The target is a DUF1428 domain-containing protein from Alphaproteobacteria, or possibly one domain of it, and the binder is a nanobody.

Target sequence: MSYVNDSVTPVPSDARDAYVASAKQAWALLAEYGALEISENWGDKVPSGQHTDFLRAVDLRDDETIVFSWVRWPDRDTAERCEAAMQNDHRFGALPMPFDGTRMIYGGFTNLFTARADDTPPR

Starting nanobody sequence: QVQLQESGGGLVQAGGSLRLSCKASGIVLGFFDVTWYRQAPGKERELVALIKTNGDTDTVDSVKGRFTISRDNVQNTVYLEMNNLKPEDTAVYYCNAIFFISRTEYWGQGTQVTVSS

Computed backbone of the complex, before any changes:
């Protein structure tokens, strides 16, 4: 069963390029450890909610933008081995972090279902 | 294996000073939020001071101005400088480290601080 790490990150709105550059460097390391996919998504229309929302989840400040991210792994064990390695692999420590990591939220998820639209419909 | 080793505790007279150290092996402490907790006999464990991965620090009001938390990434060590110690500061002091991404948590075994009047 595939496994996904999801995160929501409050990133300074003027740090978009620095964030993308850092994420690309992170991808090289994650792929080495067996990650299958990364997706980094810059907030556009992220509404406030009545009871809760993405903004409150990370205590978003006026000069920040929500980034919604995932990394897909072949299985939980591969994801967990990478996580353990990140704690002592200095190459991860060298990554720029142009955001307040303490307000990032993060979790691991077992994939229940994935579907992709057909590529090209018949003519 | 991951190990957090506290040191620098001991017996000190009221008004004195101690410097606690939390040295890590098996992890790079700069990637961790590090917190000093303390637990006096018969009391719940309480937060004393923390240092975040970005260098920001916070201390509980009862020790503000007396205790300072700092980090030395070259030595892979976090310090708690404790000044103007009081008998109510007597406790076992614990180092706690939480990885900034997954929030994986490690604890040291603690070091005793005893402040005599």
């Amino acid at each position: 069963m595939s496994y996904v790490n999801d995160s929501v990150t409050p990133v300074p709105s003027d740090a978009r390029d620095a964030y993308v550059a850092s994420a690309k460097q992170a991808w090289a390391l994650l792929a080495e450890y067996g990650a299958l996919e990364i997706s980094e998504n810059w907030g556009d229309k992220v509404p406030s909610g009545q009871h809760t929302d993405f903004l409150r989840a990370v205590d978003l400040r006026d000069d920040e933008t929500i980034v919604f991210s995932w990394v897909r792994w072949p299985d939980r064990d591969t994801a967990e081995r990478c996580e353990a390695a990140m704690q002592n692999d200095h190459r991860f420590g060298a990554l720029p972090m142009p955001f307040d990591g303490t307000r990032m939220i993060y979790g691991g998820f077992t994939n229940l279902f994935t579907a992709r639209a057909d590529d090209t419909p018949p003519r | 294996q991951v190990q957090l080793q506290e040191s620098g505790g001991g017996l000190v007279q009221a008004g004195g000073s101690l410097r606690l150290s939390c040295k890590a092996s098996g992890i790079v402490l700069g990637f961790f939020d590090v917190t000093w907790y303390r637990q006096a006999p018969g009391k719940e464990r309480e937060l004393v001071a923390l240092i975040k991965t970005n260098g920001d620090t916070d201390t509980v009001d009862s020790v503000k101005g007396r205790f300072t938390i700092s980090r030395d990434n070259v030595q892979n060590t976090v310090y708690l400088e404790m000044n103007n110690l009081k008998p109510e500061d007597t406790a076992v002091y614990y180092c706690n480290a939480i990885f900034f991404i997954s929030r994986t948590e490690y604890w040291g075994q603690g070091t005793q601080v005893t402040v005599s009047s």

The site runs from Glu83 to Tyr106 of the target, across helical, loop and strand segments, and all three of the nanobody's complementarity-determining regions (CDRs) reach it. Numbering is sequential along each chain rather than by an antibody scheme, and residues belong to the nanobody unless assigned to the target. All structures here are computed, and the effect of each replacement is inferred from those models rather than measured.

The first mutant has methionine in place of Gly26 in CDR1 and asparagine in place of Tyr106 in CDR3. The glycine's backbone hydrogen-bonds to target Asn88, and the tyrosine hydrogen-bonds to target Gln87. I would call the pair a predicted loss for binding. The mutant cannot be placed reliably on the target, so neither replacement can be singled out, and the starting design is kept.

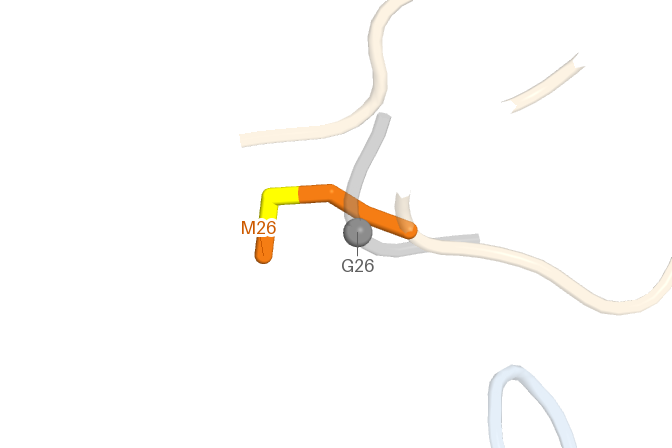
Methionine in place of Gly26, with the old residue gray and the new orange; target residues, blue in these close-ups, are too distant to be drawn here. Dashes in these pictures mark polar contacts in a single prediction; a bond that most other predictions lack is treated as absent in the text.

The next mutant has leucine in place of Ile101, a CDR3 residue lying against target Tyr106. This appears to improve predicted binding greatly. Leucine keeps that contact and also reaches target Met86 and Met104, probably because branching farther from the backbone fits this hydrophobic patch better. In CDR1, Ile27 gains contact with target Gln87, and Phe31 with target Met86 and Phe92, although the hydrogen bonds from Gly26 to target Asn88 and Thr104 to target Glu83 are lost. The mutant becomes the best design so far.

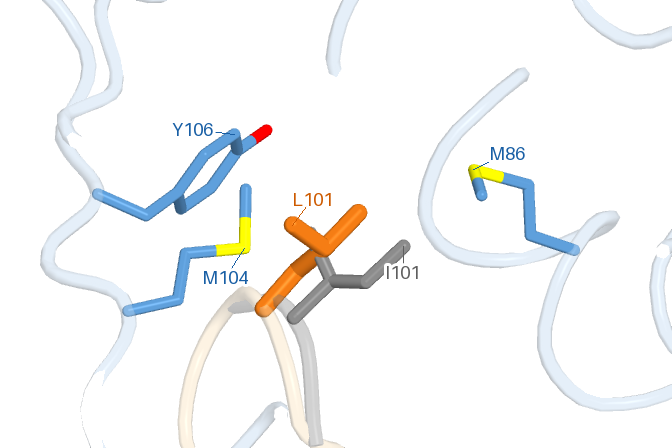
Leucine in place of Ile101, with target Met86, Met104 and Tyr106.

Alanine in place of Gly30, which has no stable target contact, is then combined with aspartate in place of Asn54, a CDR2 residue grazing target Met97, Phe99 and Asp100. By prediction, this mutant should bind less avidly than the best design so far. Alanine finds no partner, the aspartate lies near the like charge of target Asp100, and Ile27 and Phe31 lose some packing. Repulsion is a plausible cause, though the alanine may contribute, and neither is retained.

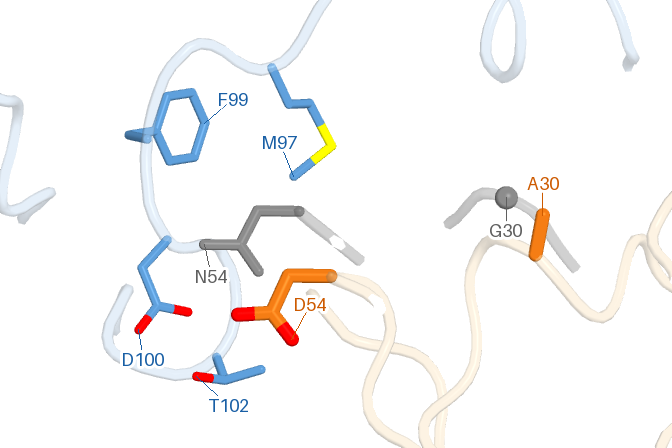
Aspartate in place of Asn54 and alanine in place of Gly30, with target Met97, Phe99, Asp100 and Thr102.

Another mutant has glycine in place of Thr104 in CDR3, which now only brushes target Gln87. This counts as a large predicted loss, and threonine stays. No dependable binding arrangement emerges. So light a contact hardly explains the result; glycine may instead make CDR3 too flexible to present its neighbors properly.

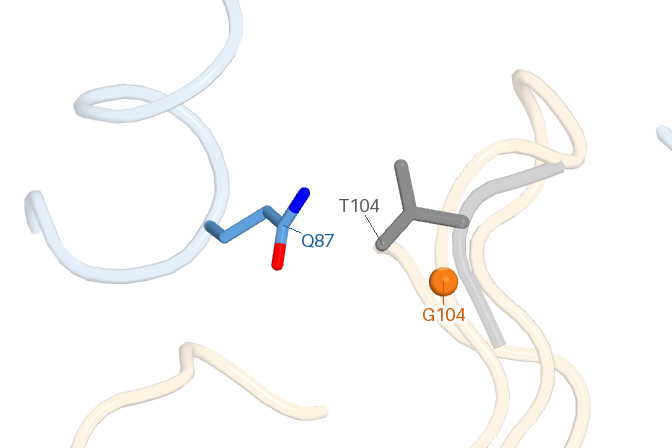
Glycine in place of Thr104, with target Gln87.

Methionine is next put in place of Leu101, which packs against target Met86, Met104 and Tyr106. It appears to leave predicted binding about the same. Methionine has the same partners, while Phe100 gains contact with target Gly101 and Thr53 loses contact with target Met97. The patch seems to accept either of these similarly sized nonpolar side chains, and leucine remains.

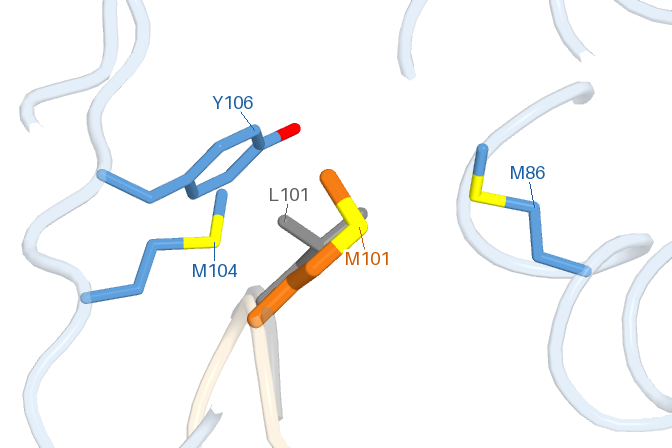
Methionine in place of Leu101, with target Met86, Met104 and Tyr106.

In CDR1, tyrosine is tested in place of Phe32, whose ring rests on target Gln87. The mutant is expected to bind far less avidly than the best design so far and is set aside. Its position on the target becomes uncertain. Since only a hydroxyl is added, the ring's tip may have neither room nor a hydrogen-bonding partner for it.

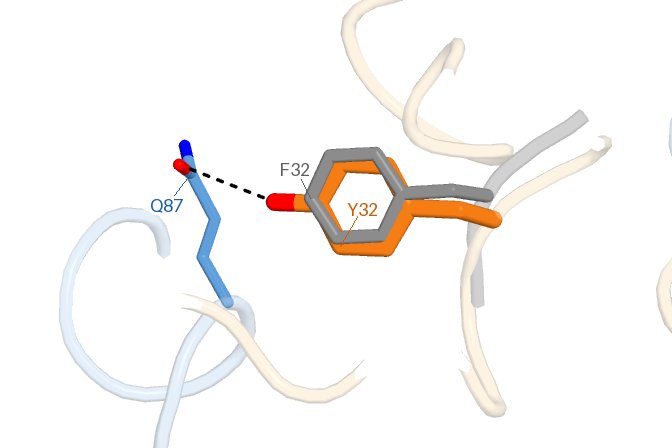
Tyrosine in place of Phe32, with target Gln87.

Tyrosine in place of Phe32, beside target Gln87, is also paired with phenylalanine in place of Arg103, a CDR3 residue in marginal contact with target Thr102. I would class this as a large predicted loss, and it is not kept. Again there is no trustworthy model of the complex. The tyrosine does as badly alone, so little is learned about position 103.

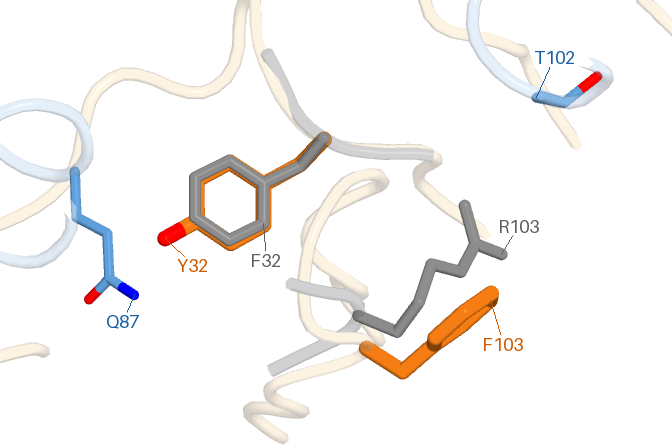
Tyrosine in place of Phe32 and phenylalanine in place of Arg103, with target Gln87 and Thr102.

A further mutant has methionine in place of Phe31 and arginine in place of Asp56. The phenylalanine lies against target Met86, Phe92, Gly93, Leu95 and Met97, whereas the CDR2 aspartate has no lasting contact. The pair appears to improve predicted binding. Methionine touches only target Met86, Phe92 and Gly93, and arginine makes no lasting contact either, so contacts do not explain the gain. A flexible side chain may settle more easily here, or the charge reversal may suit a site containing target Asp100. Both are carried forward.

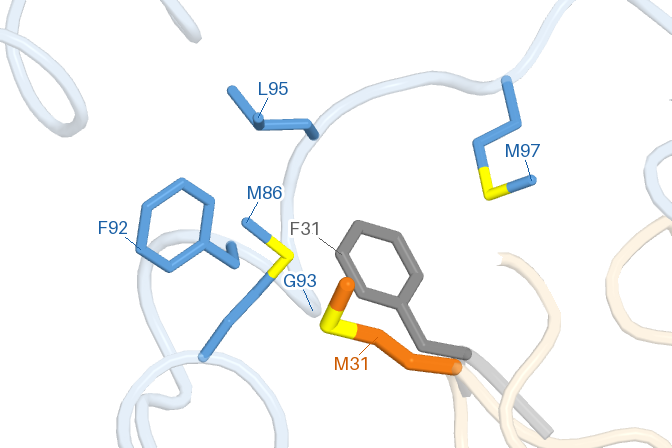
Methionine in place of Phe31, with target Met86, Phe92, Gly93, Leu95 and Met97.

Leucine in place of Phe32, which contacts target Gln87, is next joined by tryptophan in place of Leu101, which contacts target Met86, Met104 and Tyr106. The computed complex should form far less readily than that of the best design so far, and both replacements are dropped. No convincing orientation is found. Tryptophan may overfill the patch, or leucine may be a poor substitute for the flat ring at position 32.

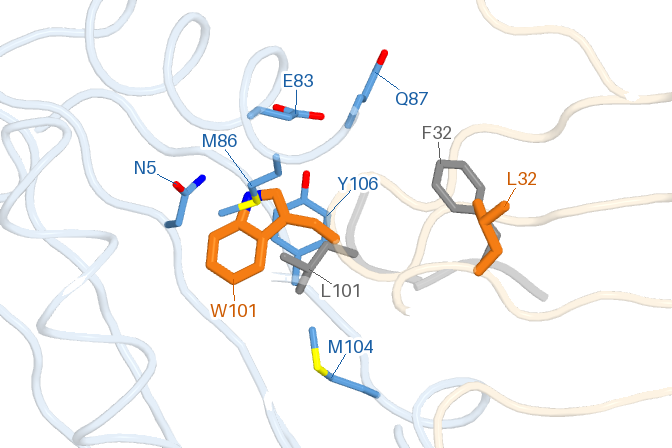
Tryptophan in place of Leu101 and leucine in place of Phe32, with target residues including Met86, Gln87, Met104 and Tyr106.

Threonine is then introduced in place of both Asp33 and Ser102. The CDR1 aspartate skims target Thr102, and the CDR3 serine packs against and hydrogen-bonds to target Glu83. I would call this a predicted gain, and it becomes the best design so far. Thr33 packs against target Thr102, while the nanobody's Thr102 stays against target Glu83 without the hydrogen bond. In CDR2, Lys52 now packs against target Asp100, and Asn54 against target Phe99, bonding to its backbone; Ile27 loses a hydrogen bond to target Asn88. Removing a negative charge may let this side approach the acidic target loop, but the two threonines' effects cannot be separated.

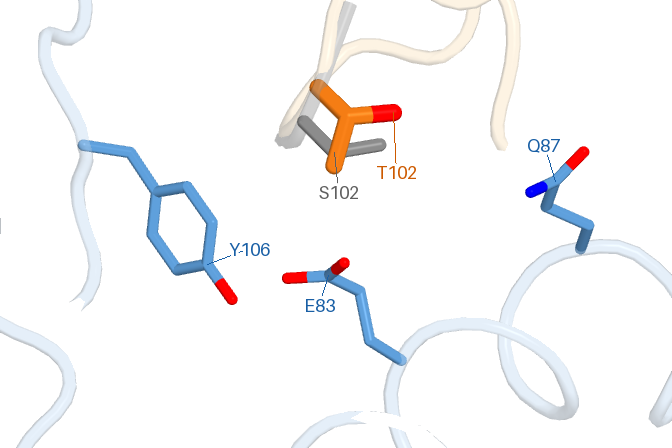
Threonine in place of Ser102, with target Glu83, Gln87 and Tyr106.

The following mutant has asparagine in place of Lys52, which packs against target Asp100 and Thr102 and forms a salt bridge with the former. This appears to impair predicted binding, so lysine is retained. The shorter, neutral asparagine scarcely reaches either residue, and Arg56 comes near the like charge of target Arg61. Both the length and the charge of lysine probably matter.

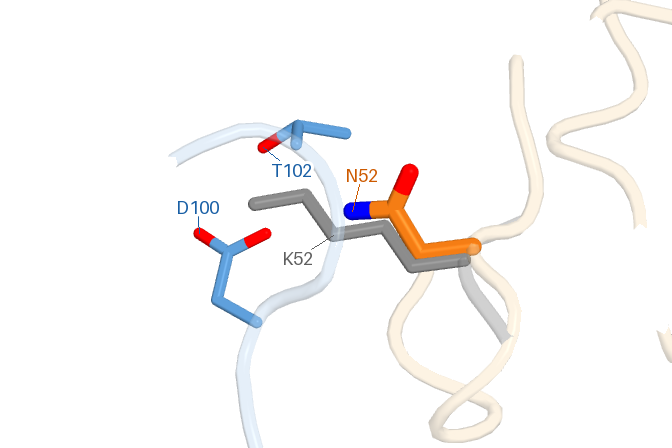
Asparagine in place of Lys52, with target Asp100 and Thr102.

Aspartate in place of Asn54 returns, now with histidine in place of Tyr106. The asparagine packs against target Phe99 and bonds to its backbone, and the tyrosine bonds to target Gln87. This mutant is modelled to bind far less avidly than the best design so far and is discarded. Aspartate keeps the packing but not the hydrogen bond, perhaps because its side chain cannot donate one, and the shorter histidine only grazes target Gln87. Either loss could be responsible.

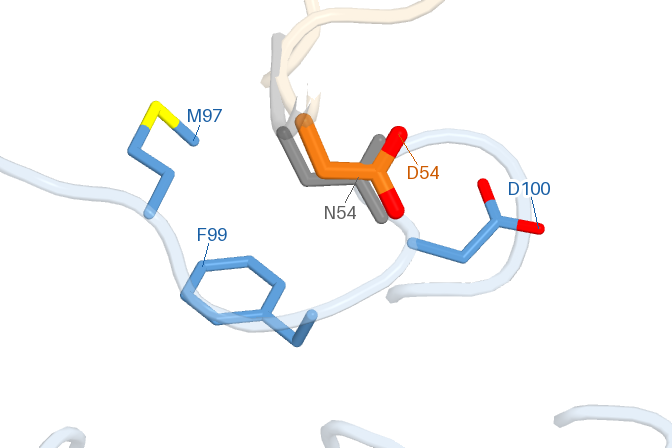
Aspartate in place of Asn54, with target Met97, Phe99 and Asp100.

Isoleucine in place of Asn54, the hydrogen-bond partner of target Phe99, is combined with lysine in place of Phe100, a CDR3 residue lying against target Met97, Phe99 and Met104. The combination ranks as a large predicted loss, and neither is adopted. The binding geometry is unresolved. Isoleucine's side chain cannot hydrogen-bond and lysine would bring charge to a nonpolar surface, so both are plausible causes.

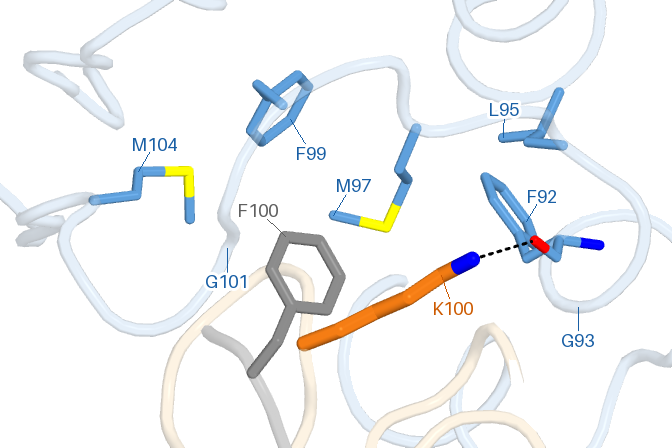
Lysine in place of Phe100, with target residues including Met97, Phe99 and Met104.

Histidine is then placed at position 33, in place of the threonine that packs against target Thr102. It appears to have little effect on predicted binding. Histidine keeps that contact and adds target Gly101, but Arg103 loses a hydrogen bond to the backbone of target Thr102. These changes may offset each other, and threonine is kept.

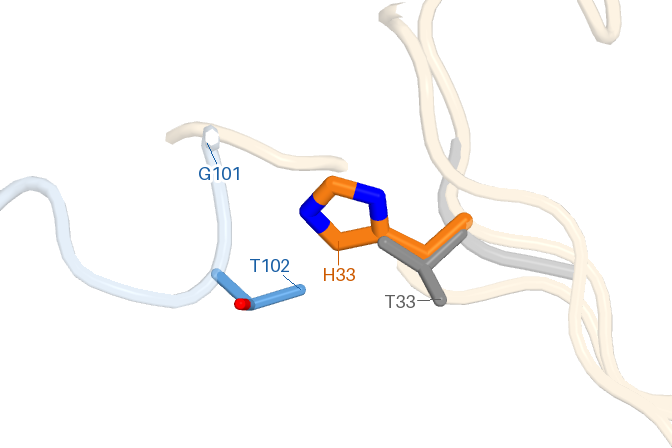
Histidine in place of Thr33, with target Gly101 and Thr102.

Another CDR1 mutant has glutamate in place of Gly26, which by now lies only loosely beside target Gln87 and Asn88. In the model, it should bind about as avidly as the best design so far. Glutamate is equally peripheral, and Thr33 loses its packing against target Thr102. Position 26 seems to contribute little in this design, and glycine remains.

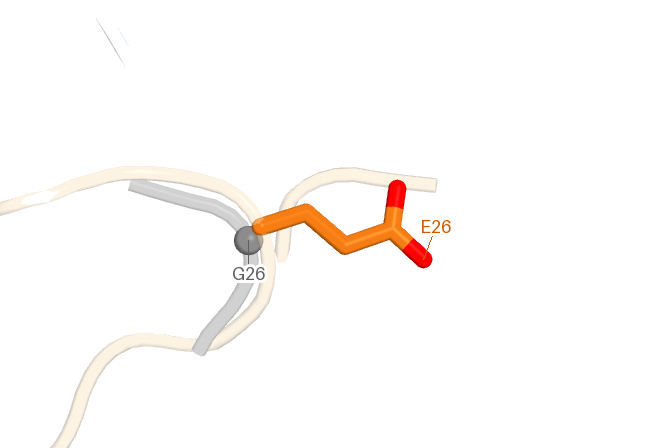
Glutamate in place of Gly26, with no target residue near enough to be drawn.

In CDR3, tyrosine in place of Leu101 is paired with serine in place of Tyr106. The leucine packs against target Met86, Met104 and Tyr106, and the original tyrosine bonds to target Gln87. I would call this a large predicted loss, and it is not retained. Tyr101 keeps leucine's partners, and Phe100 and Thr102 gain contact with target Met86 and Tyr106 respectively, but serine has no stable contact. The lost hydrogen bond, an oversized ring at position 101, or both may outweigh the added packing.

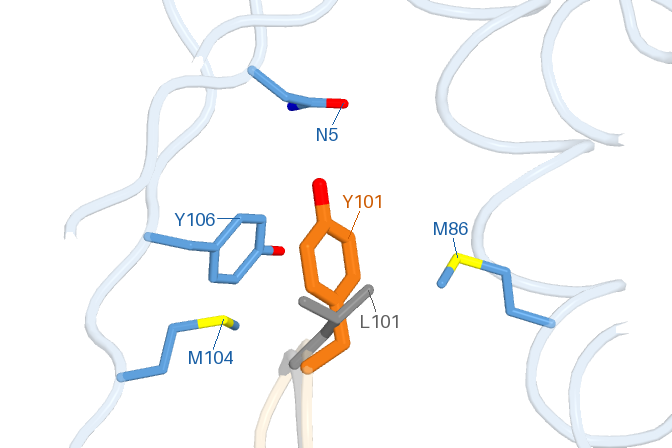
Tyrosine in place of Leu101, with target Asn5, Met86, Met104 and Tyr106.

The best design overall carries Met31, Thr33, Arg56, Leu101 and Thr102. It is predicted to bind far better than the starting nanobody, and its interface is modelled with confidence.

Final nanobody sequence: QVQLQESGGGLVQAGGSLRLSCKASGIVLGMFTVTWYRQAPGKERELVALIKTNGRTDTVDSVKGRFTISRDNVQNTVYLEMNNLKPEDTAVYYCNAIFFLTRTEYWGQGTQVTVSS

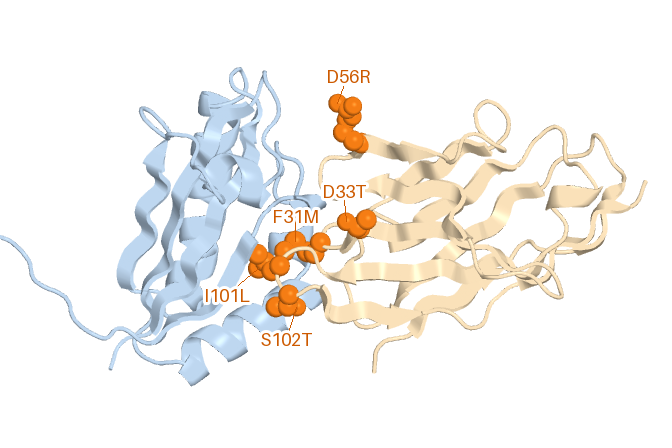
The final complex, with the target pale blue, the nanobody pale orange and the side chains that differ from the start as orange spheres.

For this target, the predictions favor nonpolar packing bordered by well-placed polar groups. Position 101 is best filled by leucine or methionine, against target Met86, Met104 and Tyr106, with Phe100 alongside covering target Met97 and Phe99, and Met31 meeting target Met86 and Phe92. Target Gln87 is held by packing from Phe32 and the nanobody's Phe99, and by hydrogen bonds from the Val28 backbone and the nanobody's Tyr106. The target loop around Asp100 suits a long, positive side chain at position 52, a hydrogen-bond donor at 54, and threonine or histidine at 33.

The predictions argue most directly against isoleucine at 101, tyrosine at 32, asparagine at 52 and glycine at 104. Aspartate or isoleucine at 54, lysine at 100, large aromatics at 101 and shorter residues at 106 also look unfavorable, though each was tested only alongside another replacement.